# Side chains at the interface of a LacA minibinder

The starting design was a 64-residue minibinder that laid an N-terminal loop and two helices against its target, the LacA subunit of galactose-6-phosphate isomerase from Spiroplasma.

Target sequence: MEKLLIYTKKDIDLKYLDFIKQGVVNNKFAFIYQNEVDFFSDMESLAKKIQNKEIDRIIVLDEFGSLPFMILSKFKKIVVAQISDYHSAKMTIKHNNSNVLSLGYKILAKENLLNIINSYLNSKFEAGRHMVRINMLENLLEEE

Starting binder: SNFIPFTEGDLEDFRNIIAGKIRNKRAELAASGLDPDVAEELFREFVKALMALYREFVREFEGQ

Backbone model:
Amino acid sequence: MEKLLIYTKKDIDLKYLDFIKQGVVNNKFAFIYQNEVDFFSDMESLAKKIQNKEIDRIIVLDEFGSLPFMILSKFKKIVVAQISDYHSAKMTIKHNNSNVLSLGYKILAKENLLNIINSYLNSKFEAGRHMVRINMLENLLEEE
Amino acid sequence: SNFIPFTEGDLEDFRNIIAGKIRNKRAELAASGLDPDVAEELFREFVKALMALYREFVREFEGQ
């Protein structure tokens, strides 16, 4: 059973996070949940856990997904997939070989973010362009 | 060495990513059908949050 850590920045909306936690279900993974203490120190610590094979994969829930991508890509043995919208879908093929997934909760509606996670866990990406655009608009209208 | 230090190229790449996200958000909100005042407020908050992350990255870049 692979170990997968879901790391979450501290400013995430708690209802958003609870929705994700309830929807992430996969019998191939043991899930570990960790909240931010010190973002840059935490990124180094997580990178070492992958390098030491203490954990197999990480999903980072960040505001935009860009900062974890820039930081974690600088560590050896780490391949980061950043998915920020459907127009970046050509990059989704690469995340099947990725041990880190970086996702932006300020740019993805919770339903789309969950769908991306579950597709990643199943080694396929099933989120549609139409559904992604609609859910991003709904998230903007809800304004947190 | 386990970490490859940030380069000027990485800083330029991050600036380009941020600029792209700002352009895409402006276009998304312009096409949204939202009240223009609501769209402008959402855009301002998005840019404010994104610039805060940029400053955080710059601090790490300069501190290495």

The binder's loop ran along target Lys74 to Lys76, held by backbone hydrogen bonds, and binder Asp10 formed a salt bridge with target Lys74. The helices covered a largely hydrophobic target surface including Phe40, Phe64, Leu67, Met70 and Ile107.

All structures and binding outcomes here were predicted by a model, not measured. Each round made one mutation in the template, meaning the best design so far.

## The ends of the binder

Round 1 changed asparagine 2 to phenylalanine. This loop residue had hydrogen-bonded to target Gln51 and paired its backbone with target Lys76. Versus the template, the variant was predicted to be a far weaker binder. It had no reliable placement, but losing the polar amide may have loosened the loop's tip.

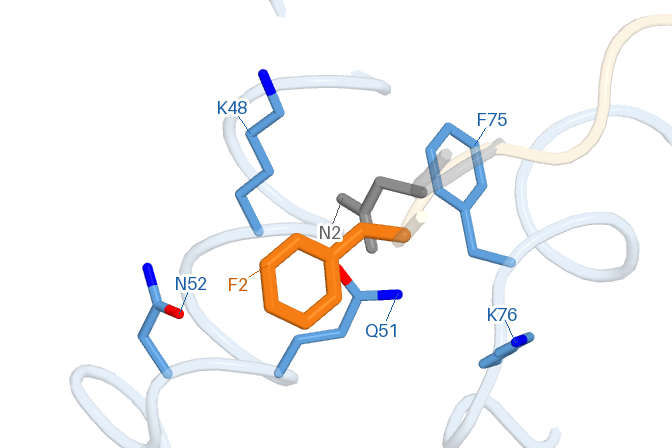
Asparagine 2 to phenylalanine, with the old side chain gray, the new one orange, and target residues including Gln51 and Lys76 blue. Dashes in these pictures mark polar contacts in a single prediction; the description keeps to bonds found in a majority of the models.

Round 2 took glutamate 60, which rested against target Phe40 at the end of helix 2, to phenylalanine. Predicted affinity diminished, and the model could not settle on a binding mode. Offering Phe40 an aromatic partner was apparently no substitute for the long, charged glutamate.

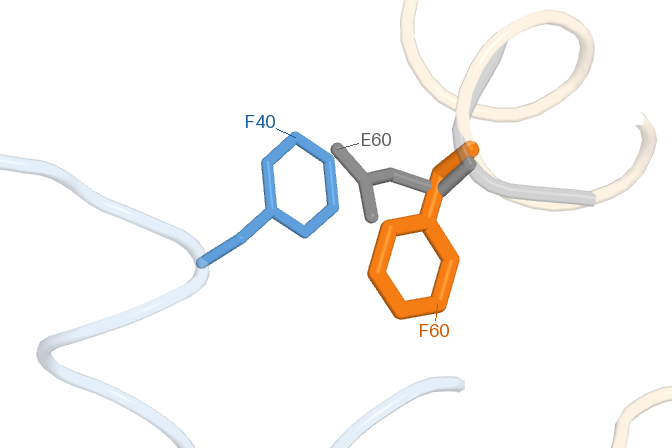
Glutamate 60 to phenylalanine, beside target Phe40.

## Helix 1 near target Ser66

Round 3 changed isoleucine 17, which only grazed target Ser66 and Met70, to threonine. With this mutation, the binder was expected to grip the target far worse. Its placement was uncertain, though a smaller, polar side chain plausibly suited the surroundings of Met70 poorly.

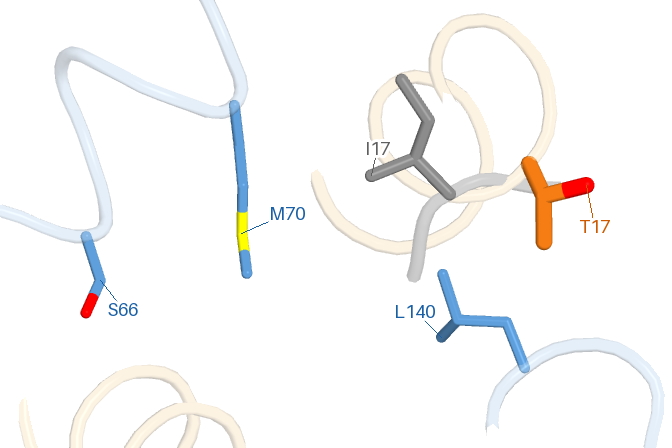
Isoleucine 17 to threonine, with target Ser66, Met70 and Leu140.

Round 4 took the same lightly touching isoleucine 17 to valine. The model suggested that this left affinity lower than the template's, again without a dependable pose. Valine is about threonine's size but nonpolar, so its milder penalty suggested that both bulk and hydrophobicity mattered.

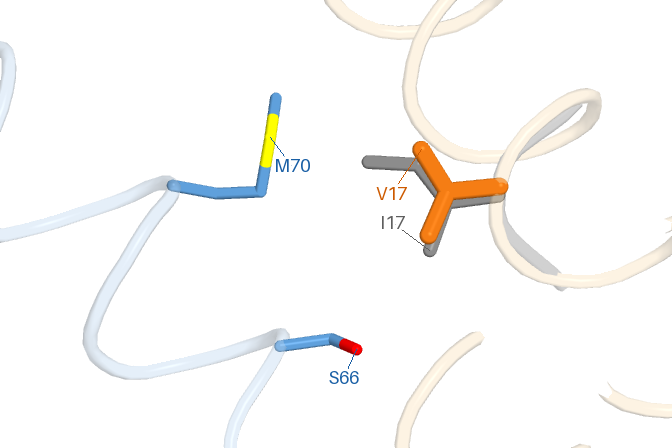
Isoleucine 17 to valine, overlaid on the template's pose near target Ser66 and Met70.

Round 5 changed lysine 21 to tyrosine. The lysine had leaned on target Phe64 and hydrogen-bonded to target Ser66. Versus the template, the variant was predicted to be about as good a binder, and lysine stayed. The tyrosine touched target Phe64, Ser66 and Ile107 and hydrogen-bonded to the Phe64 backbone. Losses elsewhere may have offset this: binder Pro5 gave up its hydrogen bond to target Lys74, and binder Leu53 its contact with target Glu63.

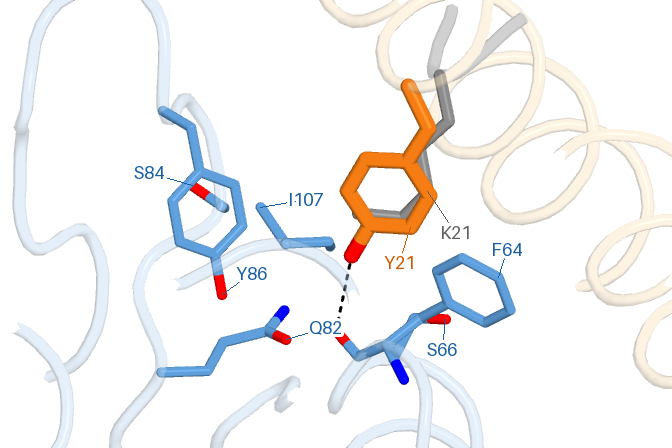
Lysine 21 to tyrosine, with target Phe64, Ser66 and Ile107.

## Helix 2 and the N-terminal loop

Round 6 changed glutamate 56, which lay against target Phe40 and Leu67 from helix 2, to arginine. Computed affinity fell relative to the template. No trustworthy pose emerged, leaving the reversed charge and the added bulk as possible causes.

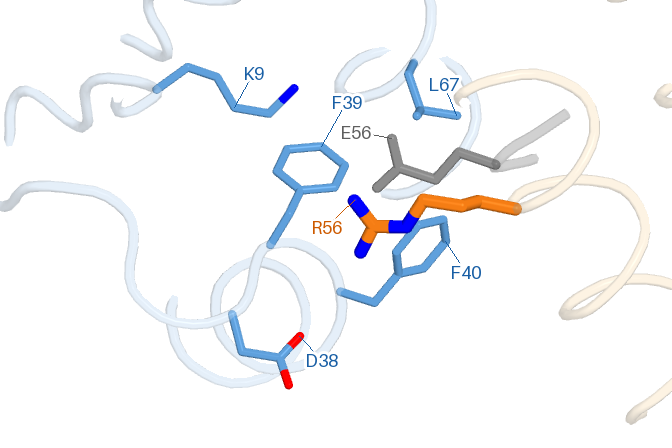
Glutamate 56 to arginine, with target Lys9, Phe40 and Leu67.

Round 7 took phenylalanine 6, a loop residue nestled against target Ile71 and Lys74, to proline. With proline, the modelled grip was far worse, and the binder could not be placed with confidence. Proline removes the aromatic ring and restricts the backbone, and either could have disrupted the loop.

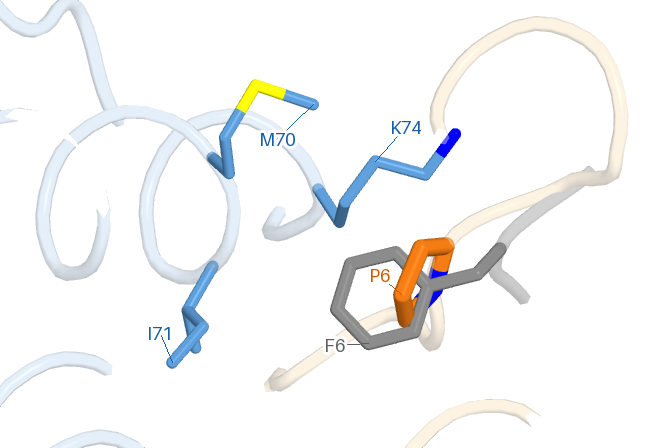
Phenylalanine 6 to proline, overlaid on the template's pose near target Ile71 and Lys74.

Round 8 changed glutamate 45, a helix 2 residue with no lasting target contact, to methionine. The model suggested lower affinity than before and gave no firm pose. The contacts did not explain this result.

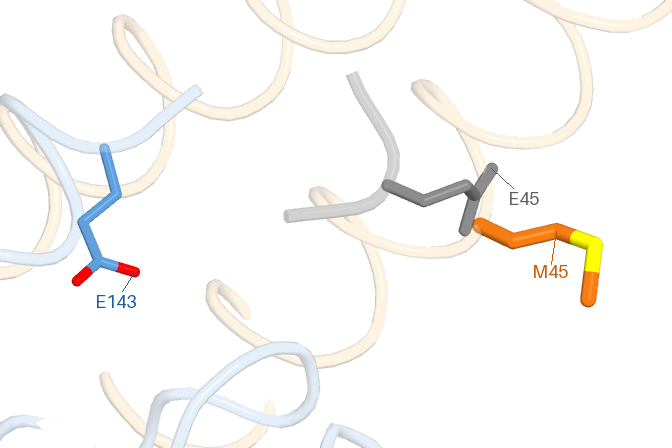
Glutamate 45 to methionine, with target Glu143.

Round 9 returned to the neighbour of target Phe40 and Leu67, changing glutamate 56 to tyrosine. Versus the template, this variant was predicted to be the weaker binder, and its contacts were unresolved. Arginine and tyrosine both add bulk and remove a negative charge, so the position may have favored glutamate's size, its charge or both.

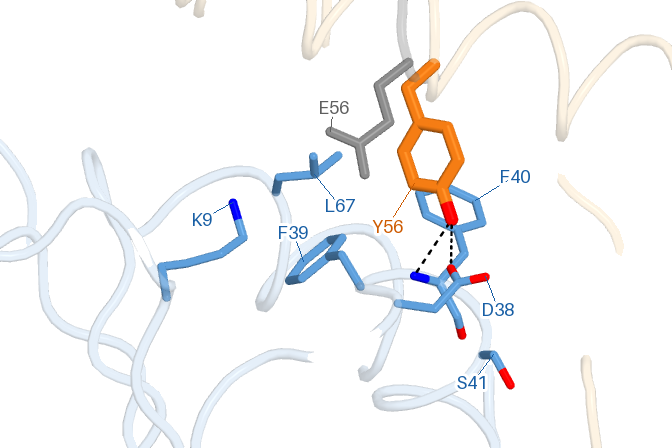
Glutamate 56 to tyrosine, with target Lys9, Phe40 and Leu67.

Round 10 took isoleucine 4 to threonine. This loop residue had both pressed against target Lys74 and shared a backbone hydrogen bond with it. Predicted affinity diminished, with no secure placement. Threonine could make the same backbone bond, so the likelier cost was reduced hydrophobic cover for the lysine's carbon chain.

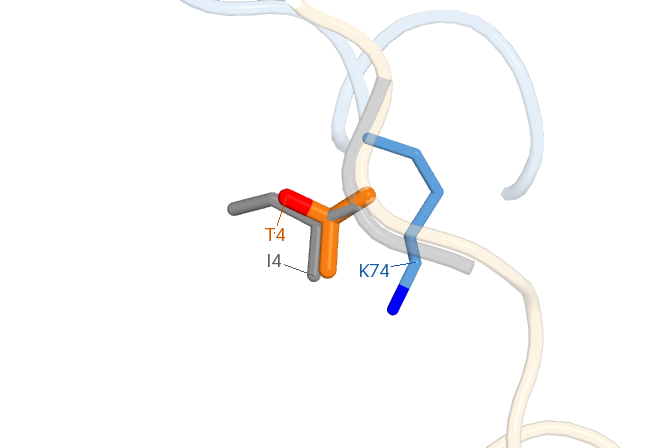
Isoleucine 4 to threonine, beside target Lys74.

Round 11 changed leucine 53, in helix 2, to aspartate. The leucine had touched target Glu63, Phe64 and Leu67. With aspartate, the binder was predicted to grip far better, and it became the template. Binder Asp53 still touched target Leu67 but sat near the like charges of target Asp62 and Glu63, while binder Asn2 lost its hydrogen bond to target Gln51. These changes would ordinarily look unfavorable, and they did not account for the gain.

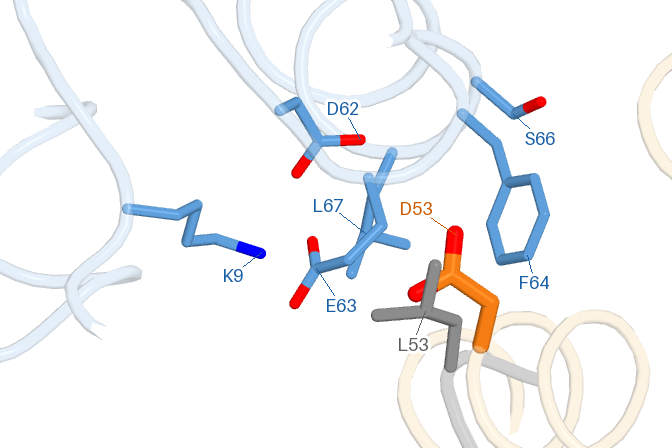
Leucine 53 to aspartate, with target Asp62, Glu63, Phe64 and Leu67.

Round 12, now with binder Asp53 in place, took phenylalanine 57 to methionine. The ring had reached from helix 2 onto target Leu67 and Met70. The model put affinity far lower than before and found no convincing pose. A flexible chain, although hydrophobic, probably could not replace the broad, rigid ring.

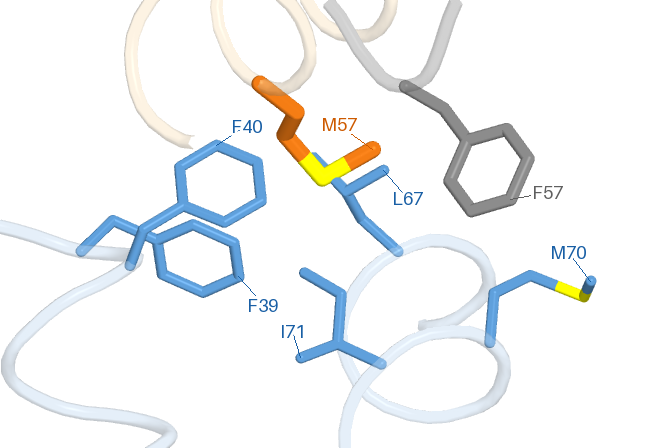
Phenylalanine 57 to methionine, overlaid on the template's pose near target Leu67 and Met70.

Round 13 changed phenylalanine 3, a loop residue lying on target Lys74 and Phe75, to isoleucine. Versus the template, the variant was expected to be a far weaker binder. Its position was uncertain, but a branched side chain may have fitted those residues less well than a flat aromatic face.

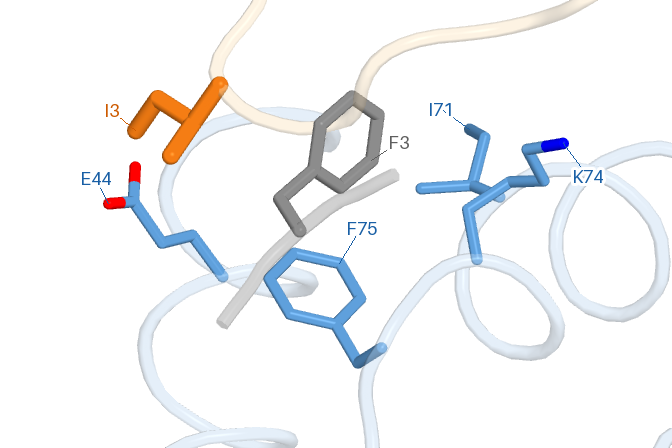
Phenylalanine 3 to isoleucine, overlaid on the template's pose near target Lys74 and Phe75.

## Helix 1 near target Phe69 and Met70

Round 14 took aspartate 13, which only brushed target Met70, to glutamine. Predicted affinity improved, and the mutation joined Asp53 in the template. The glutamine settled against target Met70, and binder Lys21 gained contact with target Ile107. A longer, neutral side chain probably suited the methionine better than a short carboxylate.

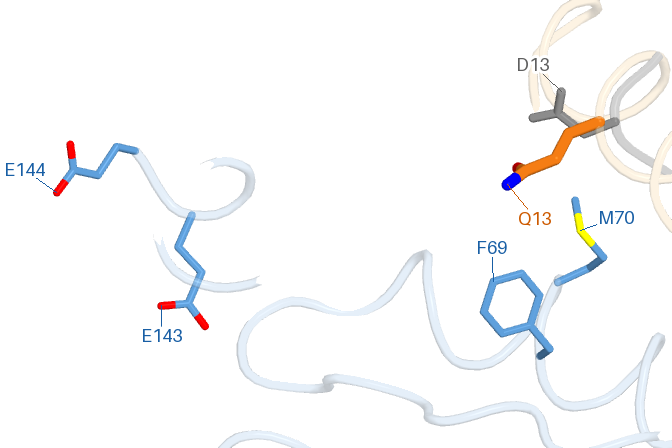
Aspartate 13 to glutamine, with target Phe69 and Met70.

Round 15 changed isoleucine 17, which in this template rested on target Phe69, to methionine. With methionine, the computed grip was worse, even though the side chain reached target Ser66 and Met70 as well as Phe69. Together with threonine and valine, this suggested that isoleucine's particular size and shape mattered more than reach.

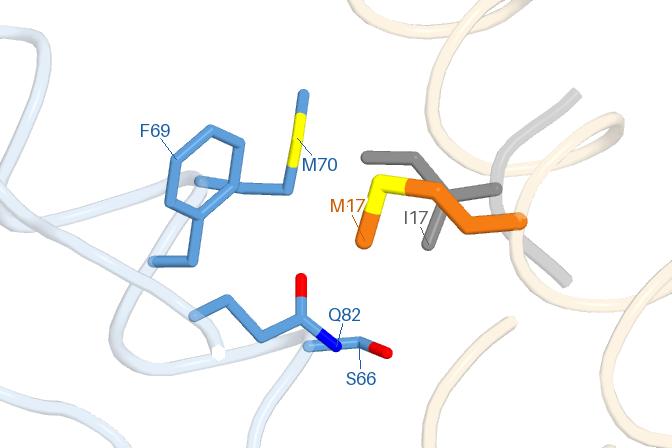
Isoleucine 17 to methionine, with target Ser66, Phe69 and Met70.

## Around the central hydrophobic patch

Round 16 took glutamate 60, still against target Phe40, to serine. The model suggested that this left affinity far lower. Serine also touched Phe40, so the contacts alone gave no explanation. Since phenylalanine had lost ground here too, glutamate's charge may have been what counted.

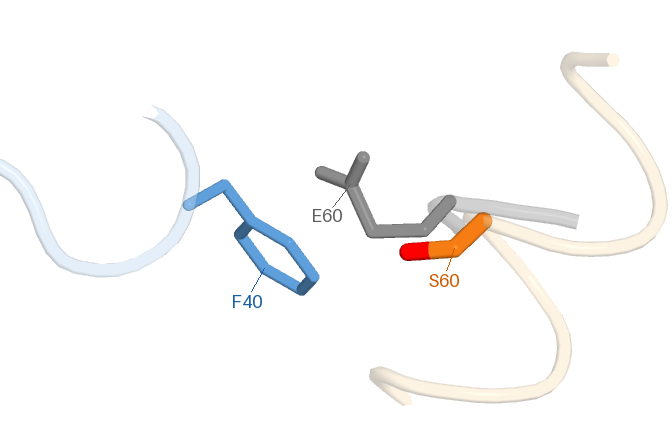
Glutamate 60 to serine, beside target Phe40.

Round 17 changed isoleucine 4, the loop residue lying along target Lys74, to valine. Versus the template, the variant was predicted to bind about equally well, and isoleucine stayed. Valine preserved both the packing and the backbone hydrogen bond. Given threonine's result on the earlier template, nonpolar character seemed more important here than exact size.

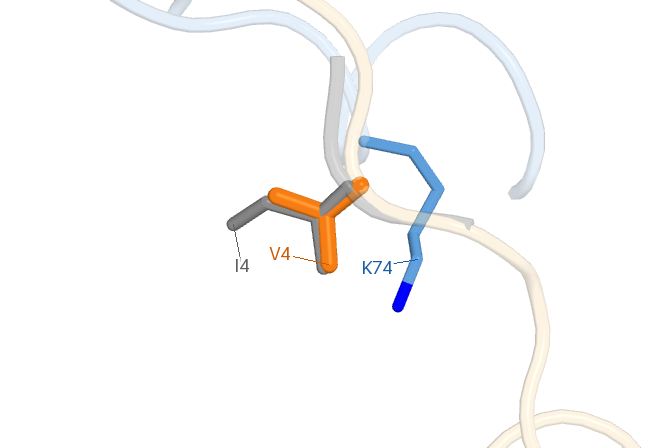
Isoleucine 4 to valine, beside target Lys74.

Round 18 took proline 5, whose backbone hydrogen-bonded to target Lys74, to tyrosine. Computed affinity dropped sharply, and no reliable pose remained. Proline's rigidity may have held the loop in the shape its neighbours needed.

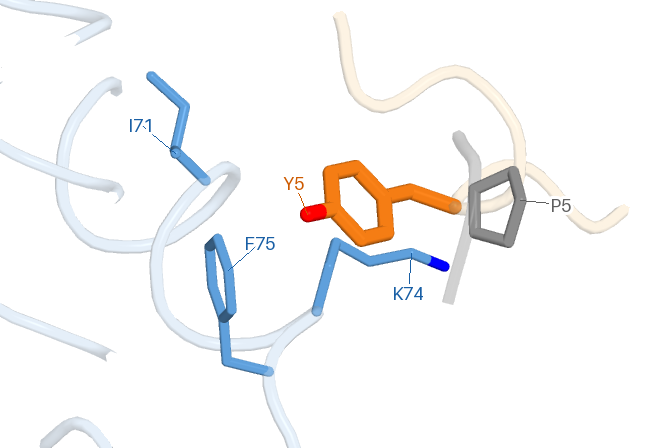
Proline 5 to tyrosine, overlaid on the template's pose near target Ile71, Lys74 and Phe75.

Round 19 changed lysine 21, in helix 1, to histidine. By then the lysine hydrogen-bonded to target Ser66 and Gln82 and touched target Ile107. With histidine, the binder was predicted to grip better, and the mutation was kept. Histidine retained only the Ser66 bond, and binder Glu56 lost contact with target Leu67, so added contact was not the reason. Perhaps a compact, less flexible side chain made that bond more cheaply than lysine, whereas the larger tyrosine had bonded elsewhere.

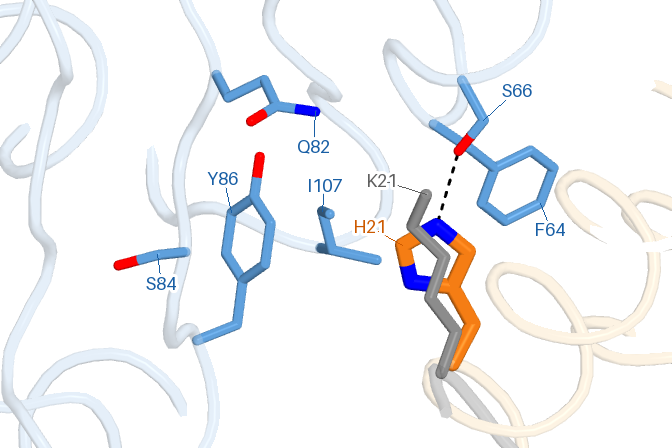
Lysine 21 to histidine, with target Ser66, Gln82 and Ile107.

## The whole interface

The best design combined leucine 53 to aspartate, aspartate 13 to glutamine and lysine 21 to histidine, and its predicted binding ranked far above that of the start.

Final binder: SNFIPFTEGDLEQFRNIIAGHIRNKRAELAASGLDPDVAEELFREFVKALMADYREFVREFEGQ

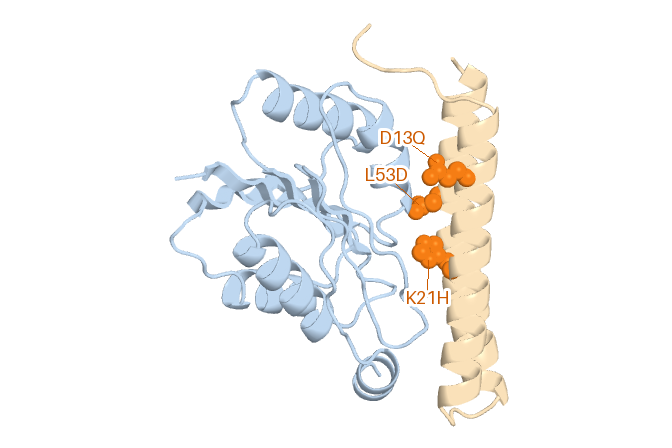
The final complex, with the target pale blue, the binder pale orange and the side chains that differ from the start as orange spheres.

The final interface was modelled with confidence. Around target Lys74, the predictions favored a binder loop with polar Asn2, aromatic Phe3 and Phe6, isoleucine or valine at position 4, and rigid Pro5. Binder Asp10 supplied the salt bridge, while binder Phe14, Phe46, Ala49, Leu50 and Phe57 covered the patch around target Phe64, Leu67 and Met70. Of those helical residues only Phe57 was varied, and its ring was preferred to methionine.

Elsewhere on helix 1, the predictions favored neutral glutamine at 13, isoleucine at 17 and a compact partner for target Ser66, histidine, at 21. On helix 2 they favored acidic side chains at 45, 53, 56 and 60, although the contacts did not show why. They argued against giving up those acids, replacing the tested aromatic rings or the loop proline, and putting threonine where isoleucine met the target.